# Designing a nanobody against response regulator rcp1

The target is the bacterial response regulator rcp1: MQRDRTVGRPMEILLVEDSLTAARLTMATLRGGHLQHRITWVPNGEEAIEFVFQRGKFSRAPRPDLILLDLGLPKRDGREVLQEIKADPDLLQIPIVVLTASTSEEDRIVSERLKVESYLTKPIDMNRFLEVIKELSRFWRADMILPGPAASSQQSG

The starting nanobody, numbered sequentially along its chain: QVQLVESGGGSVQAGGSLRLSCAASGTTLSDYQVGWFRQAPGKEREGVAALIARYGATYYADSVKGRFTVSLDNAKNTVYLQMNSLKPEDTALYYCAAVEFTIYGSLEPELYDYWGQGTQVTVSA

Predicted complex (target, then binder):
């Protein structure tokens, strides 16, 4: 019974998605995978901003380690979320992965030159998602539990 | 397996108070969103209150706001529903429910995965 070491904390993921069906599918996919995580779903850009800036009912919310952002929200809400987060120097270090409805939509959105770290086409494939996590390795802090044998050993905590 | 067991129901006169308990086993509720729901005969199950334990956030149906309070005792792994100023229309079978994900802004029963068997509350005029 060797439980005498805790090697860090789960990744904190914020999912911004207005479709209940899409949100539940995404959360179920991640729960079934090999990533230690905690996930919070918010249904619109206003709540995403309140969560990330820890305002109102989110005053005790954790800072996300990763944001999954669906730009398919009505009007420009997703792009406004992106702009506000990227304008804040304390939040600039949070990687944002844009969720798209199709590969053709993804190609179009990539051409917009948004300041995001990666893209995923819905429905999310867990293998592709883990590849993205690996590609974003420069963002992960030493106190996080990461997938695979290369997960860091934590000395503190 | 997550198991939820409600208790504390009973009969009370209008204006009275009751405290319901929802004890959990098989998991730690601090990682869950916990909701209280009720169903009167011939009516659909409706959300009453929810607690997002990790953030300490609470949410109430308009019909009970100011009268009901949801709270968590982490040491006992138990969620409470304190019901004050009870009315005959509060008469129902009360359920607690839990879900592993945080789902803000919803008291919809279909979003919750684990359910107790319910405890009856009867409020006489």
């Amino acid at each position: 019974m060797q439980r005498d070491r805790t090697v860090g904390r789960p990744m904190e993921i914020l999912l911004v998605e207005d479709s209940l069906t899409a949100a539940r599918l995404t959360m179920a996919t991640l729960r079934g995978g090999h990533l230690q995580h905690r996930i919070t779903w918010v249904p619109n850009g206003e709540e995403a901003i309140e969560f990330v800036f820890q305002r109102g009912k989110f005053s005790r919310a954790p800072r996300p380690d990763l944001i999954l952002l669906d730009l398919g929200l009505p009007k420009r809400d997703g792009r406004e979320v992106l702009q506000e987060i990227k304008a804040d120097p304390d939040l600039l270090q949070i990687p944002i992965v844009v969720l798209t409805a199709s590969t053709s939509e993804e190609d179009r959105i990539v051409s917009e030159r948004l300041k995001v770290e990666s893209y995923l086409t819905k429905p999310i494939d867990m293998n592709r998602f883990l590849e993205v996590i690996k590609e974003l390795s420069r963002f992960w802090r030493a106190d996080m539990i990461l997938p695979g044998p290369a997960a860091s050993s934590q000395q503190s905590g | 397996q997550v198991q939820l067991v409600e208790s504390g129901g009973g009969s009370v006169q209008a204006g009275g108070s009751l405290r319901l308990s929802c004890a959990a086993s098989g998991t730690t509720l601090s990682d869950y969103q916990v909701g209280w729901f009720r169903q009167a005969p011939g009516k659909e199950r409706e959300g009453v209150a929810a607690l997002i334990a990790r953030y300490g956030a609470t949410y109430y149906a308009d019909s009970v706001k100011g009268r009901f309070t949801v709270s968590l005792d982490n040491a006992k792994n138990t969620v409470y529903l304190q019901m004050n100023s009870l009315k005959p229309e509060d008469t129902a079978l009360y359920y607690c429910a839990a879900v592993e994900f945080t789902i803000y802004g919803s008291l919809e029963p279909e979003l919750y995965d684990y359910w107790g068997q319910g405890t009856q509350v009867t409020v006489s005029a």

No experiment stands behind these structures or binding outcomes; all are computed predictions.

## CDR2 and CDR3 contacts

The binder's Y55, in CDR2, hydrogen-bonds to target T40 and packs against the loop residues A61 and P62. Does Y55R sacrifice predicted binding strength?

Prediction: Yes, a great deal. The variant has no reliable pose, so its contacts are unknown. A flexible, charged arginine may be a poor substitute for a ring resting against this loop.

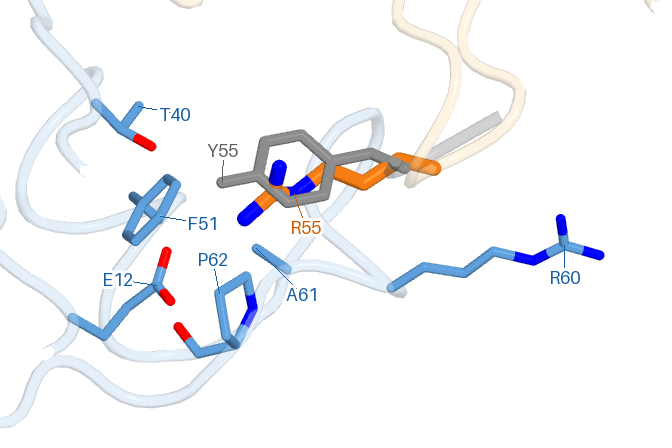
Y55R overlaid on the earlier pose near target T40, A61 and P62, with the old side chain gray, the new one orange and the target's residues blue. Throughout, dashed lines are the polar contacts of just the one model drawn; some don't hold up in repeat predictions, and the text doesn't count them.

In CDR3, F101 packs against target M27, R31 and I39. Is the F101L variant predicted to bind more strongly?

Prediction: No, it appears to bind more weakly. Its position on the target is uncertain. Leucine is still hydrophobic, but may be too small to span the helix and strand that phenylalanine touches.

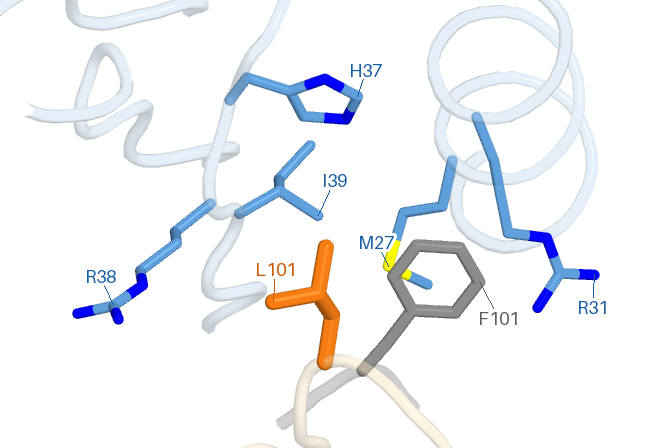
F101L overlaid on the earlier pose near target M27, R31 and I39.

CDR2's R54 forms a salt bridge with target E12 and leans on the similarly charged R38. Would swapping in R54Q be an upgrade for modelled binding?

Prediction: No, more of a wash. Glutamine only grazes target R38. Giving up both an attraction and a repulsion may roughly cancel out, and the starting design stays.

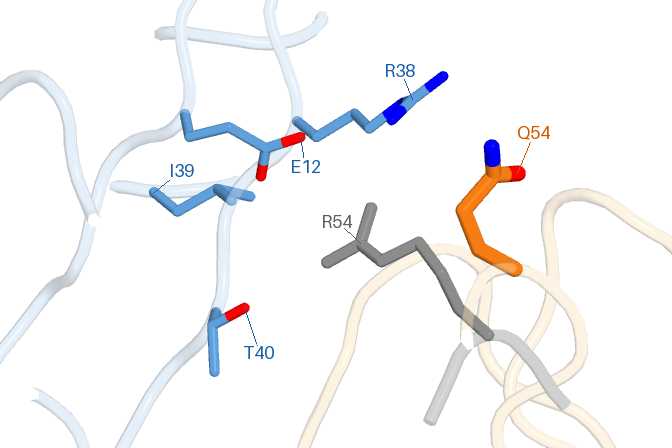
R54Q beside target E12 and R38.

L111, in CDR3, packs on target L20, and its backbone hydrogen-bonds to target R24. Is L111Y predicted to improve on the best design so far?

Prediction: Yes, an improvement, and it is carried forward. Tyrosine keeps both contacts and also reaches target W41, so the added aromatic packing probably helps. Elsewhere, F101 gains target R24 and Y104 gains target K57 and A61, while the R54 salt bridge and Y55's bond to target T40 disappear.

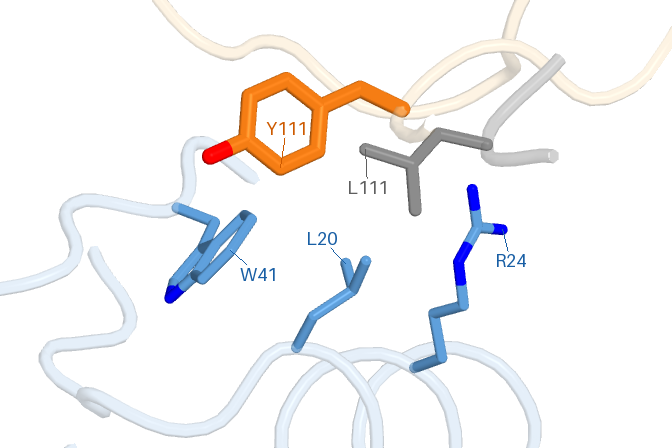
L111Y with target L20, R24 and W41.

In this updated design, F101 rests against target R24, M27 and W41. Does F101Y leave predicted binding better or worse?

Prediction: Much worse. Tyrosine retains only target M27, and Y104 loses its backbone bond to target K57. The extra hydroxyl may be hard to accommodate; together with the leucine result, this suggests a site that needs a nonpolar ring.

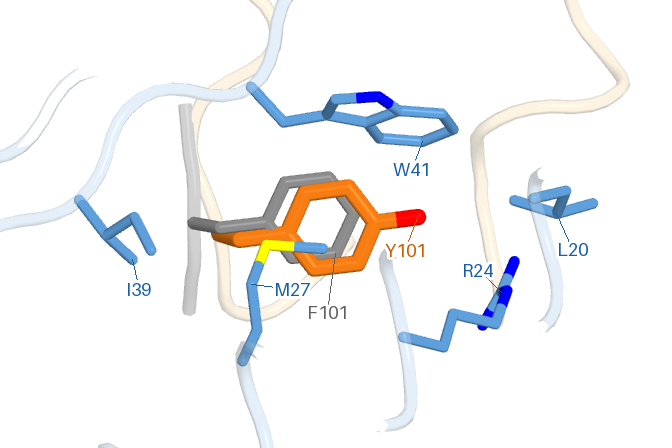
F101Y among target R24, M27 and W41.

## Around the target's K57–P62 loop

G56, in CDR2, makes a backbone hydrogen bond to target R60. Does G56Y raise predicted binding?

Prediction: It doesn't; it lowers it sharply. Tyrosine merely brushes target R60, F101 trades target R24 for R31, and Y104's bond to target K57 breaks. Glycine may permit a close approach or backbone shape that tyrosine cannot.

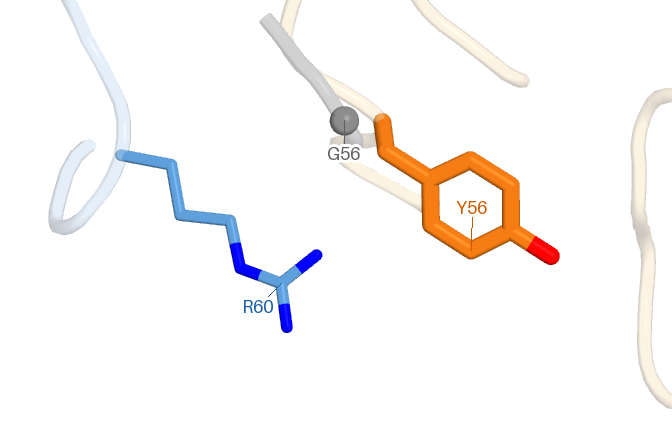
G56Y beside target R60.

CDR3's Y104 packs against target T40, F51, F58 and A61, and its backbone bonds to target K57. Does Y104L cost the design predicted binding strength?

Prediction: Yes, heavily. Leucine keeps target F51 and F58 but exchanges the other contacts for V42 and E47. Although R54 and Y55 gain hydrogen bonds, Y59 loses its bond to target K57 and T102 its backbone pairing with target I39. Leucine seems to seat differently, unsettling its neighbors.

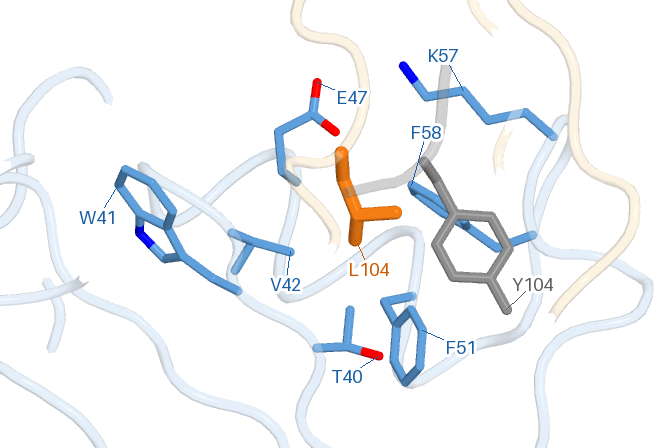
Y104L with target T40, V42, E47, F51 and F58.

Asparagine is a small, polar alternative to that tyrosine and its broad contact with target F51 and F58. Is Y104N expected to bind more strongly than the best design so far?

Prediction: No, it appears weaker. Asparagine hydrogen-bonds to target E47 and touches F58, while the binder's R54 regains its salt bridge. These polar gains apparently fail to repay the lost ring packing.

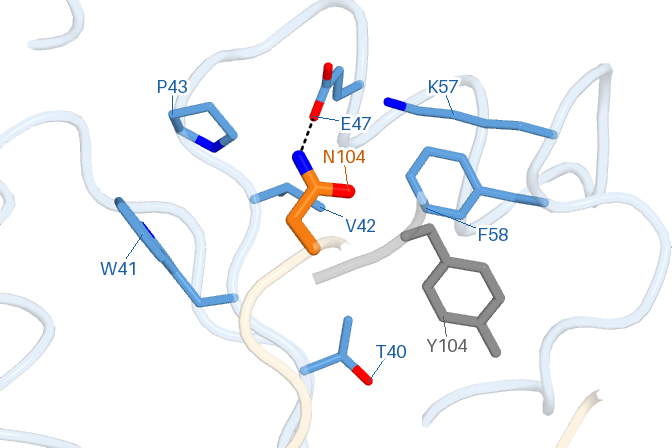
Y104N near target E47, K57 and F58.

Back in CDR2, R54 still lies against target R38, positive beside positive. Suppose R54L goes in: is that a predicted upgrade?

Prediction: No, a large downgrade. Leucine still packs on target R38, but F101 loses target R24 and Y104 its bond to target K57. Glutamine was tolerated in the starting design, so the trouble may be a greasy side chain in charged surroundings, more than the missing charge.

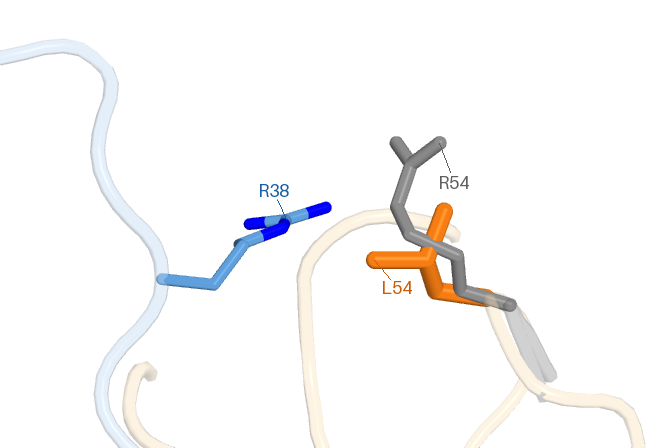
R54L against target R38.

## Along CDR3 and its CDR2 neighbor

I103, in CDR3, packs against target W41 on a strand. Is I103M a predicted improvement on the best design so far?

Prediction: No, a step backward. Methionine keeps target W41 and adds P43, so the contacts alone don't explain the decline. The stiffer, branched isoleucine may better support an extended backbone.

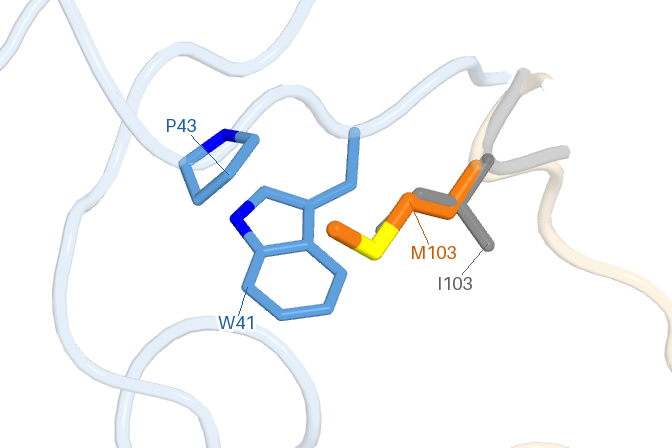
I103M with target W41 and P43.

Y112, farther along CDR3, only skims target R24. Is modelled binding better or worse with Y112H?

Prediction: Far worse. Histidine makes no lasting contact with the target, F101 loses target R24, and both Y59 and Y104 lose their bonds to target K57. These distant effects suggest that tyrosine helps hold CDR3 in shape.

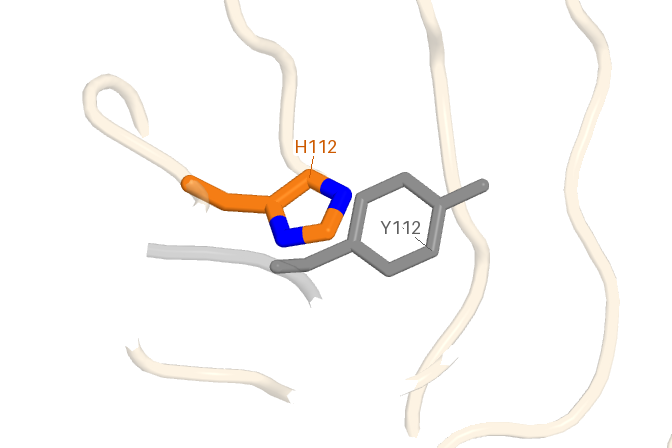
Y112H, with no target residue close enough to be drawn.

Y104F removes only the hydroxyl from the binder ring that touches target T40, F51, F58 and A61. Does it raise predicted binding?

Prediction: It doesn't; binding falls steeply. No trustworthy pose emerges. The tyrosine's bond to target K57 uses its backbone, so the known contacts don't explain why the hydroxyl matters. With leucine and asparagine also faring worse, the site seems to want both ring and polar tip.

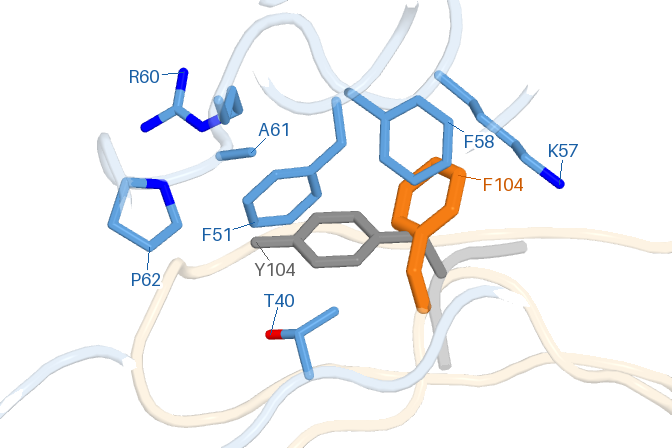
Y104F overlaid on the earlier pose near target T40, F51, F58 and A61.

G56V puts a compact, branched side chain where CDR2's backbone bonds to target R60. Does it sacrifice predicted strength?

Prediction: Yes, strength is sacrificed. Valine finds no stable contact, and the binder shifts. R54 regains target E12 and Y104 pairs with the backbone of target W41, but both bonds to target K57 go. As with tyrosine, the likely problem is adding a side chain where glycine fits.

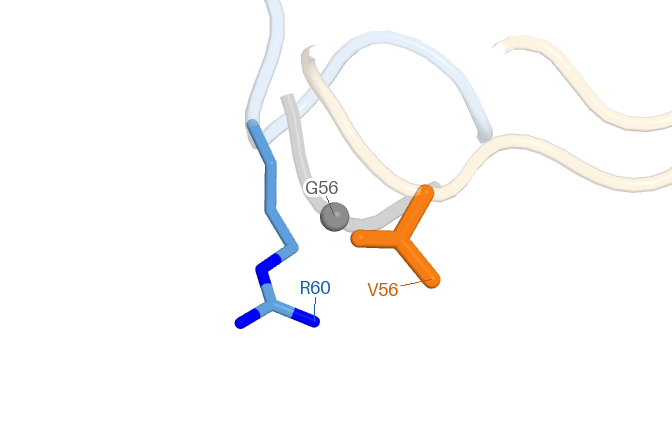
G56V near target R60.

## Facing target R31 and R38

CDR3's E100 packs against target R31, on a helix, and forms a salt bridge with it. Is the E100K variant predicted to bind more strongly?

Prediction: No, much more weakly. The variant cannot be placed with confidence. Reversing the charge would set lysine against arginine, making repulsion the likely cause.

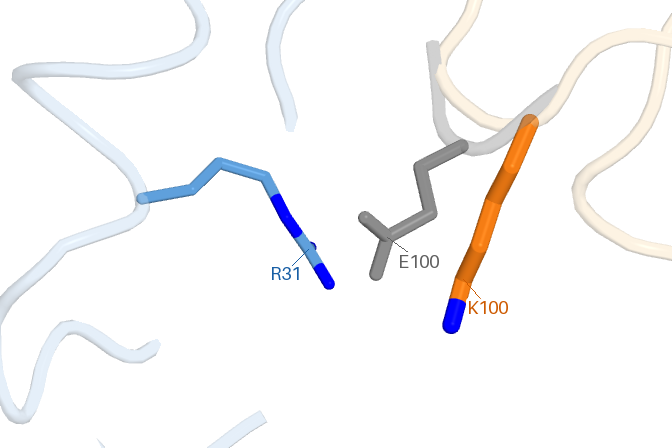
E100K beside target R31.

Suppose that glutamate, paired with target R31, becomes a shorter, neutral residue. Would E100N be an upgrade for predicted binding?

Prediction: Yes, an upgrade, and it joins L111Y in the best design so far. Asparagine still packs on target R31, without the salt bridge. The contacts don't explain the gain, though a neutral amide may be easier to shield from water than a charged group.

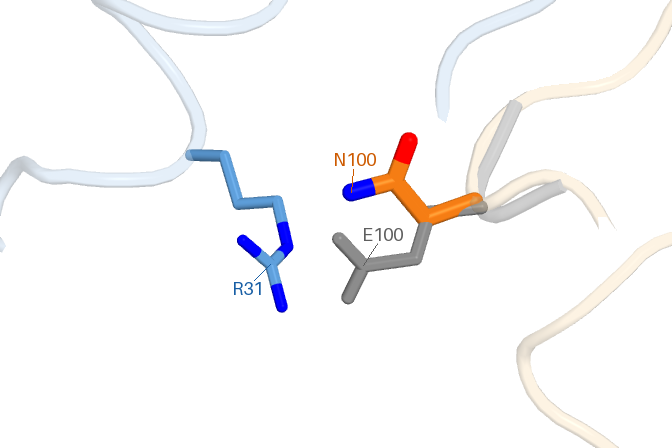
E100N beside target R31.

T102, in CDR3, packs on target T40, while its backbone pairs with those of target I39 and W41. Does T102Y improve on the best design so far in the predictions?

Prediction: Yes, by a wide margin, and it is kept. Tyrosine preserves those contacts and adds packing on target R38, which also gains a hydrogen bond from the binder's Y55. The ring probably covers more of the strand's surface without disturbing the backbone pairing.

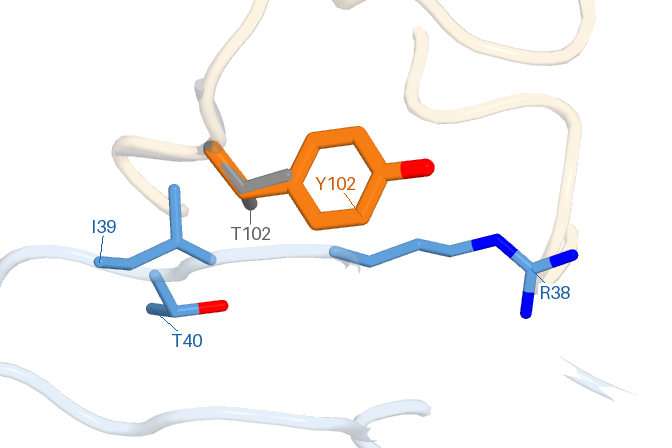
T102Y with target R38, I39 and T40.

With that tyrosine in place, the binder's N100 both packs against and hydrogen-bonds to target R31. Does N100G make predicted binding better or worse?

Prediction: Worse. Glycine offers target R31 only a backbone bond, while Y55 loses packing on target E12 and F101 on target R24. Removing the side chain costs contact and may loosen the loop.

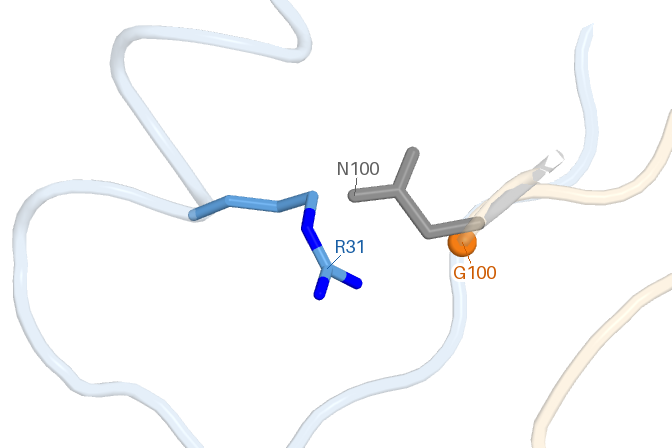
N100G beside target R31.

CDR2's Y55 now hydrogen-bonds to target E12 and R38, packs on E12 and P62, and bonds to R60 through its backbone. In this setting, does Y55R raise predicted binding?

Prediction: It doesn't; it lowers it greatly. Arginine forms a salt bridge with target E12 and keeps P62, but brings positive charge close to R38 and loses the bond to R60. Neutral tyrosine can bond to both charged partners, which probably suits this spot better.

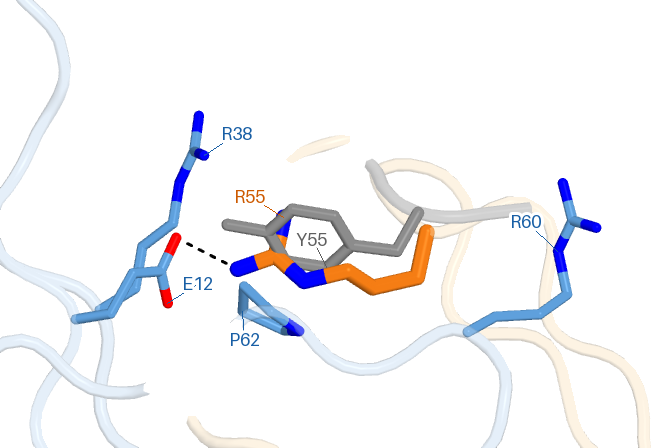
Y55R among target E12, R38, R60 and P62.

## The whole interface

The best design overall is E100N/T102Y/L111Y, predicted to bind far better than the starting nanobody and with a confidently modelled interface.

Its sequence is: QVQLVESGGGSVQAGGSLRLSCAASGTTLSDYQVGWFRQAPGKEREGVAALIARYGATYYADSVKGRFTVSLDNAKNTVYLQMNSLKPEDTALYYCAAVNFYIYGSLEPEYYDYWGQGTQVTVSA

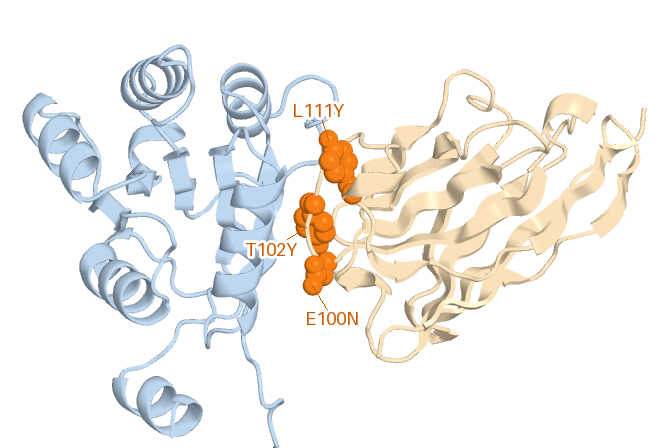
The final complex, with the target pale blue, the binder pale orange and the side chains that differ from the start shown as orange spheres.

The predictions favor a CDR3 that pairs its backbone with the target strand at I39 and W41 and lays aromatic rings around it. On the binder, that means phenylalanine at 101 against target R24, M27 and I39, and tyrosines at 102 against R38 and T40, at 104 against F51 and F58, and at 111 against L20 and W41. Isoleucine suits 103, and Y112 appears to support the loop.

Around the target's charged residues, the predictions favor neutral, polar partners: asparagine at binder position 100 facing R31, and tyrosine at 55 between E12 and R38. The binder's D113 keeps a salt bridge to target R24, though it was never varied. Position 54 appears to accept arginine or glutamine, while 56 does best as glycine.

The changes to avoid, by these predictions, are positive charge at 55 or 100, glycine at 100, leucine at 54, bulk at 56, and even conservative swaps at 101 or 104.